Minibinder variants against a Microbacterium DUF3263 domain-containing protein

A helical tyrosine, with nonpolar and charged residues around it, marks the site that an 84-residue minibinder covers on the DUF3263 domain-containing protein from Microbacterium. Nothing here has been measured: every structure and every effect on binding is a model's prediction.

Target sequence: MPLTDRDRAVLDFEAEWRRHAGDKEDAIRSELGLAPARYYQLLGRLLDTVEAQRHDPMLVKRLRRLRDEGDRSAG

Starting binder: SEEEADARAILELTNAVLKESEKKVGRPVPEGYKFFRRRRAERLYRAAVKGATPEEKKAKAKALKKKLIANVDVKEVLEFMKPD

The tyrosine is target Y40, which the binder approaches with its second and fourth helices. Each candidate is made from the running best and compared with it, beginning with the starting binder.

The first candidate has F to I at position 80, in helix 4. The phenylalanine rests against target A37 and Y40, with a backbone hydrogen bond to Q41. This replacement sharply lowers predicted affinity. The model cannot place the variant with confidence, and a shorter, branched side chain may be unable to cover the surface that the ring does.

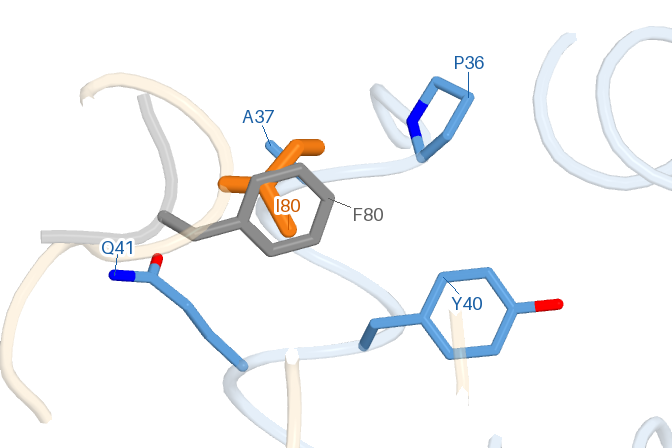
F to I at position 80, overlaid on the earlier pose near target P36, A37, Y40 and Q41, with the old side chain gray, the new one orange and target residues blue. These views use one predicted model apiece and draw its polar contacts as dashes; a bond that most other predictions lack is treated as absent in the text.

In helix 2, F to I at position 36 replaces a ring that lies against target E25 and Y40. Carrying it, the modelled complex appears far less stable than the running best. No reliable pose emerges, which suggests that being nonpolar is not enough here.

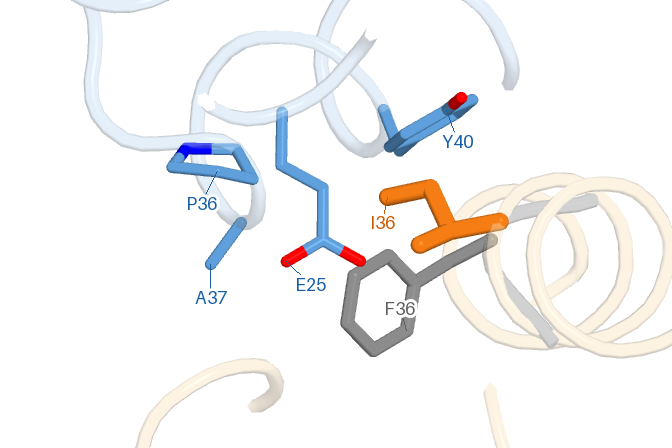
F to I at position 36, overlaid on the earlier pose near target E25, P36, A37 and Y40.

Consider R to Y at position 40, where the binder's helix 2 arginine forms a salt bridge with target E25. Relative to the running best, predicted affinity is greatly lowered. The binder's placement becomes uncertain, plausibly because tyrosine has no positive charge to offer the glutamate.

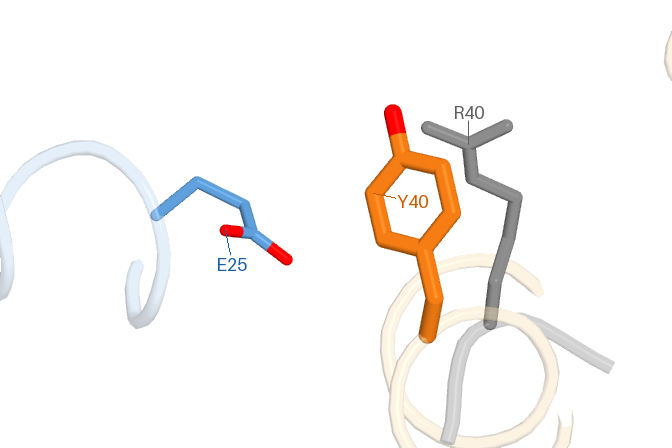
R to Y at binder position 40, with target E25.

Another candidate combines E to I at position 31 with F to G at position 35, both in helix 2. The glutamate touches target R67 and sits near the like-charged D71, while the ring contacts target Y40, L47, L63 and R67. Computed affinity is much decreased, and there is no dependable pose. Glycine removes the side chain and can loosen a helix, but the effects of the two replacements cannot be separated.

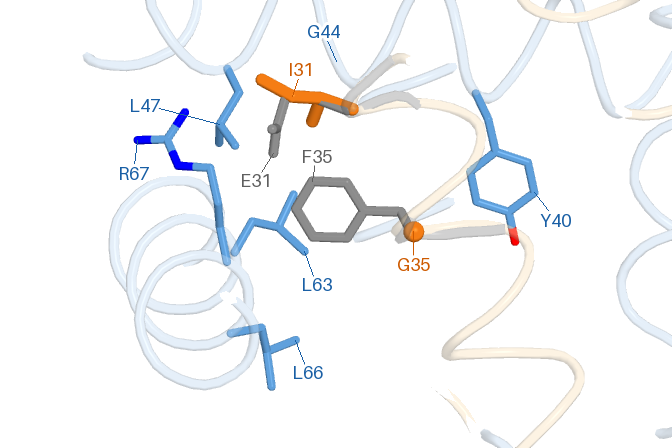
E to I at position 31 and F to G at position 35, overlaid on the earlier pose near target Y40, L47, L63 and R67.

With N in place of F at position 36, a small amide replaces the ring beside target E25 and Y40. This variant's predicted affinity sinks far below the running best, and the model settles on no clear arrangement. Together with the isoleucine result, this points to a need for the ring's size or flat shape.

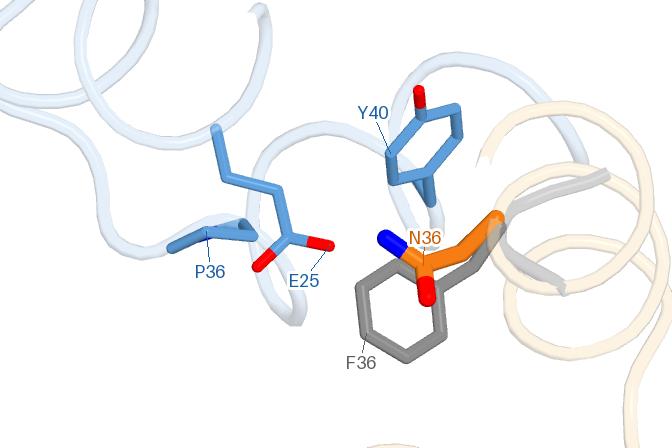
F to N at position 36, overlaid on the earlier pose near target E25, P36 and Y40.

F to M at position 80 puts a flexible chain where the ring meets target A37 and Y40. The effect on this binder is a steep drop in expected affinity, without a trustworthy pose. Neither methionine nor isoleucine stands in for F80, so aromatic shape seems to matter here too.

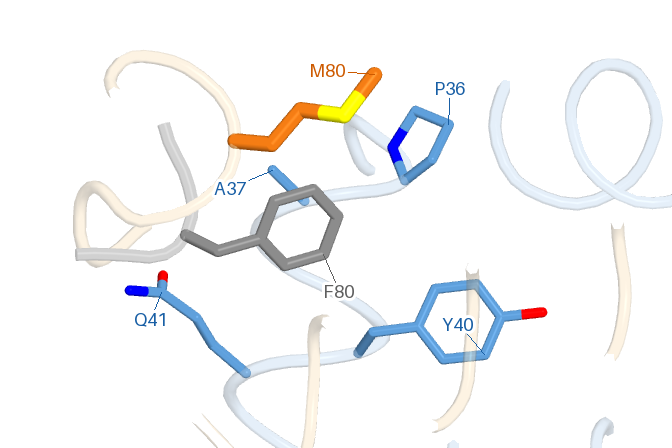
F to M at position 80, overlaid on the earlier pose near target P36, A37, Y40 and Q41.

G to A at position 32 adds a methyl group to a helix 2 residue that only grazes target Y40. With it, the predicted complex appears far more stable, and this candidate becomes the running best. A32 nestles against target Y40 and Q41. Binder F35 now reaches target L43 and G44, and binder R39 reaches target Y40, although contacts with target A74 and R67 and a salt bridge to D71 are lost. The methyl probably fills a small gap and steadies the helix.

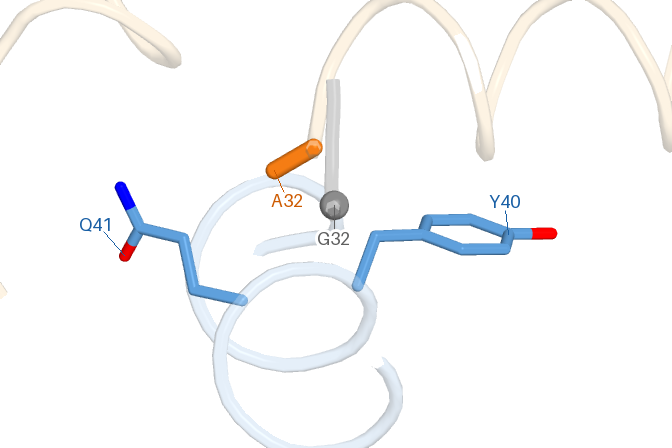
G to A at position 32, with target Y40 and Q41.

Take F to Q at position 35, whose ring now touches target Y40, L43, G44, L47 and L63. Relative to the running best, modelled affinity is greatly lowered. No convincing pose is found. Losing the ring's nonpolar contacts may be responsible, at least with the neighboring binder residues as they stand.

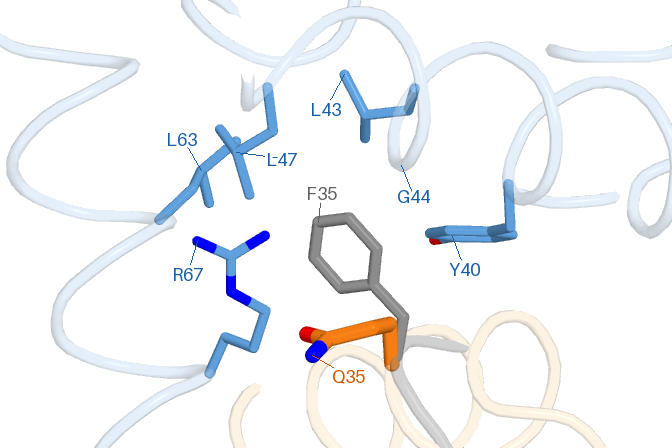
F to Q at position 35, overlaid on the earlier pose near target Y40, L43, G44, L47 and L63.

R to Q at position 43 removes a charge from helix 2. The arginine lies against target A21 and the like-charged K24, and forms a salt bridge with E25. Predicted affinity is decreased relative to the running best. The glutamine only brushes target E14, W17 and K24, and binder N15 loses its hydrogen bond to target S73. In this setting, glutamine apparently gains too little to repay the lost salt bridge.

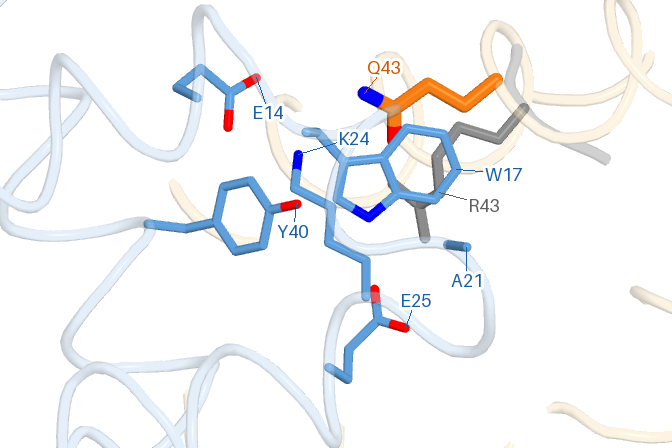
R to Q at position 43, with target E14, W17, A21, K24 and E25.

R to Y at position 39 replaces a helix 2 arginine that pairs with target E14, touches Y40, L63 and L66, and sits near the positive K24. The variant's expected affinity stays about level, and the running best is kept. The tyrosine hydrogen bonds to target E14 and lies against E14, K24 and Y40. Binder R38 gains a salt bridge to target E69 while binder N15 loses its bond to target S73, among other shifts that may cancel out.

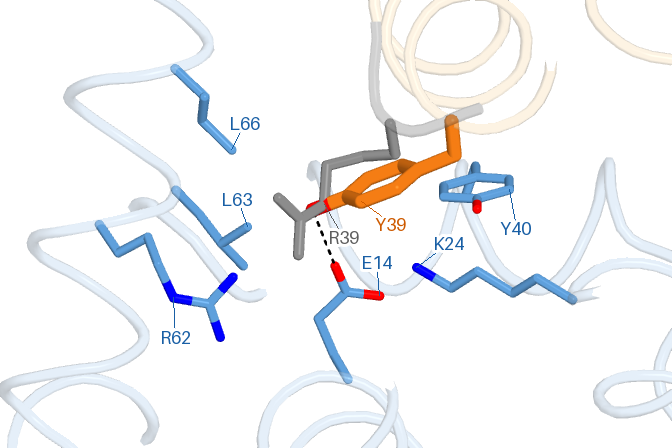
R to Y at position 39, with target E14, K24, Y40, L63 and L66.

F to P at position 36 exchanges the ring against target E25 and Y40 for proline. This lowers predicted affinity by a wide margin. The binder adopts a different pose, with the proline against target P57 and M58. Besides removing the aromatic surface, proline probably distorts helix 2.

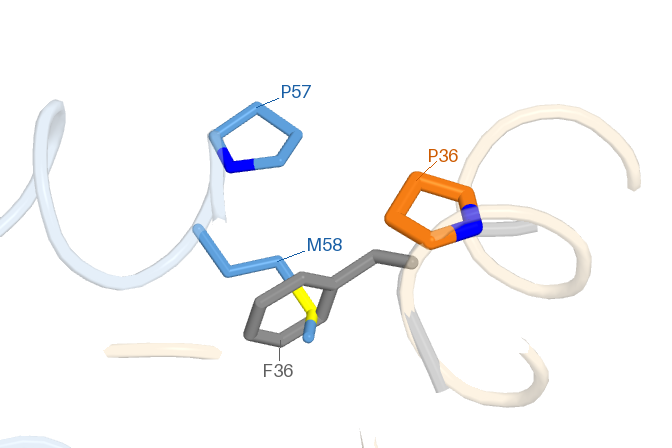
F to P at position 36, with the earlier binder overlaid on the variant's pose near target P57 and M58.

R to S at position 39 shortens the side chain that pairs with target E14 and lies near K24, Y40, L63 and L66. Carrying serine, the modelled complex appears more stable, so S39 joins A32 in the running best. The serine hydrogen bonds to target K24 and Y40, and binder K34 regains its salt bridge to target D71. Tyrosine also removes the charge beside target K24 without a predicted gain, so the fit of a small polar group is the likelier explanation.

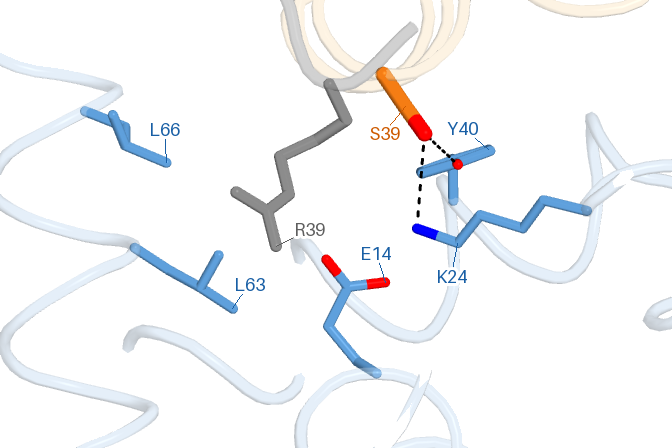
R to S at position 39, with target E14, K24, Y40, L63 and L66.

Consider E to D at position 42, a helix 2 residue with no lasting target contact. Predicted affinity is neither clearly raised nor lowered, and the replacement is not kept. Aspartate also finds no regular partner, which may explain the indifference, although binder E31 and K34 lose their contacts with target R67 and D71.

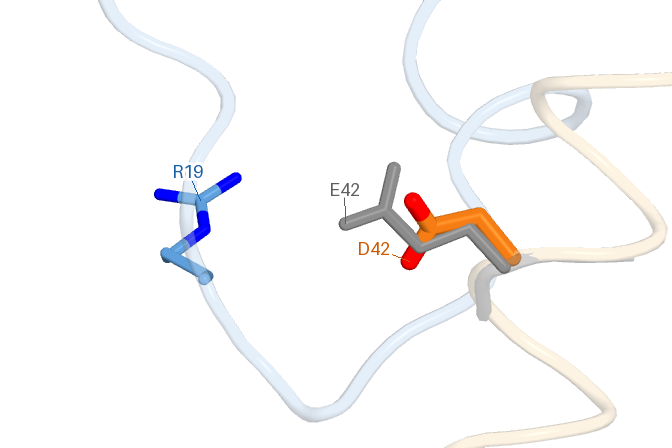
E to D at position 42, with target R19.

Near the binder's C terminus, E to Y at position 79 comes with D to N at position 84. E79, in helix 4, skims target A37 and Q41, while D84, in the tail, touches target Q41 and forms a salt bridge with R45. Computed affinity is greatly decreased. The pose changes, and neither new residue keeps hold of the target. Loss of the tail's acidic side chain is a plausible cause, but the tyrosine may also contribute.

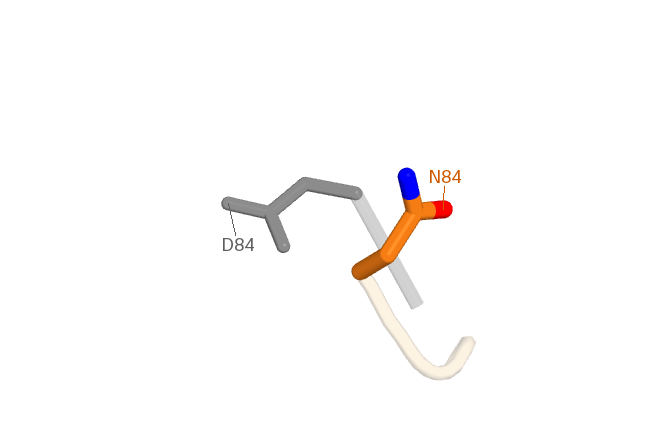
D to N at position 84, with the earlier binder overlaid on the variant's pose and no target residue close enough to draw.

F to D at position 35 puts a charge where the ring meets target Y40, L47, L63 and R67. This variant's predicted affinity stays roughly level with the running best, which is retained. Aspartate touches only target Y40, while binder S39 and D84 gain packing against target Y40 and R45, respectively. The contacts do not explain why aspartate is tolerated when glutamine is not, though the glutamine candidate lacks S39.

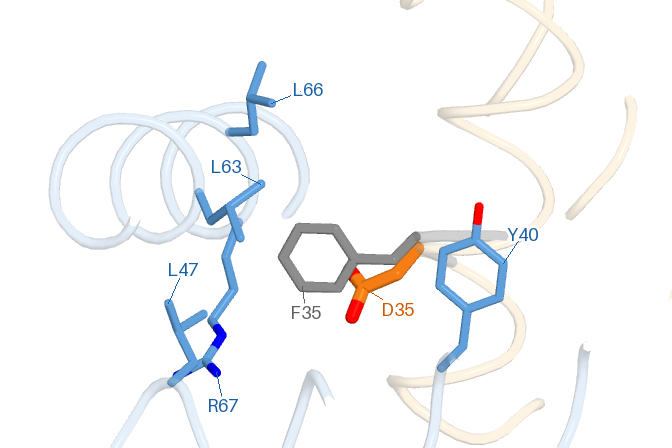
F to D at position 35, with target Y40, L47, L63, L66 and R67.

F to M at position 35 is paired with R to Q at position 43. The ring contacts target Y40, L47, L63 and R67, and the arginine forms a salt bridge with target E25. Together the replacements raise predicted affinity, and both are kept. M35 rests on target Y40 and L43. Q43 lies against target W17 and K24, and hydrogen bonds to the K24 backbone and to E25. Binder R40 adds a salt bridge to target D23 and binder E42 meets target W17, while binder F36 loses touch with target P36. Helix 2 may seat better along this edge, but neither replacement can take the credit alone, especially since Q43 fares worse alongside F35 and R39.

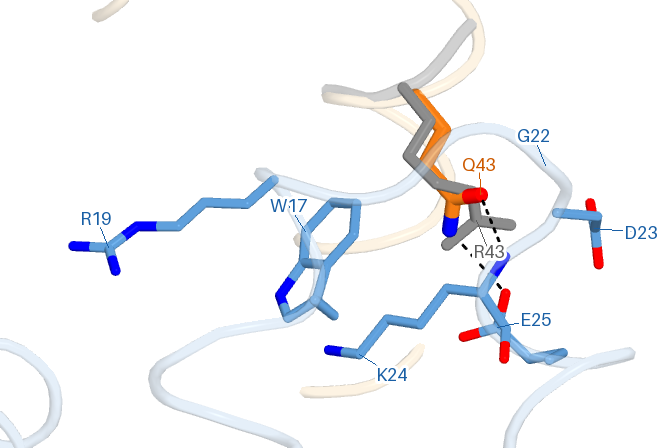
R to Q at position 43, with target W17, D23, K24 and E25.

The best design overall carries G to A at position 32, F to M at position 35, R to S at position 39 and R to Q at position 43. It is predicted to bind far better than the starting binder, and its interface is modelled with confidence.

Final sequence: SEEEADARAILELTNAVLKESEKKVGRPVPEAYKMFRRSRAEQLYRAAVKGATPEEKKAKAKALKKKLIANVDVKEVLEFMKPD

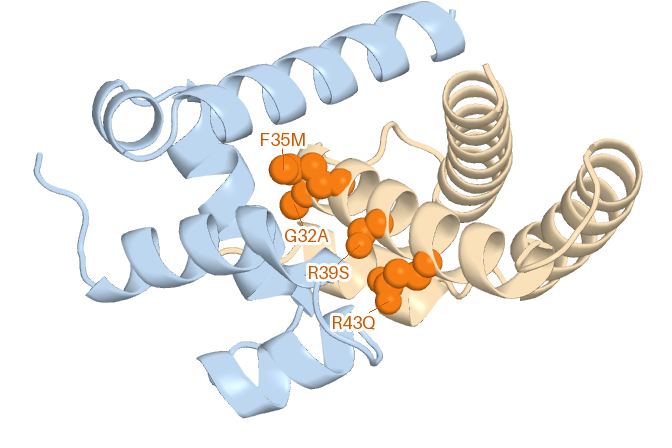
The whole final complex, with the target pale blue, the binder pale orange and side chains that differ from the start as orange spheres.

The predictions favor a binder that closely surrounds target Y40, with phenylalanine at positions 36 and 80, alanine at 32, and a small hydrogen-bonding serine at 39 that also reaches target K24. Position 35 appears to depend on its neighbors, and the best combination tried pairs methionine there with glutamine at 43, facing target W17, K24 and E25. At the edges, the predictions favor complementary charges: arginine at binder position 40 for target D23 and E25 and, less certainly, aspartate at 84 for target R38 and R45. They argue against giving up the ring at 36 or 80, replacing the arginine at 40 with tyrosine, or having glycine or proline on the contact face of helix 2.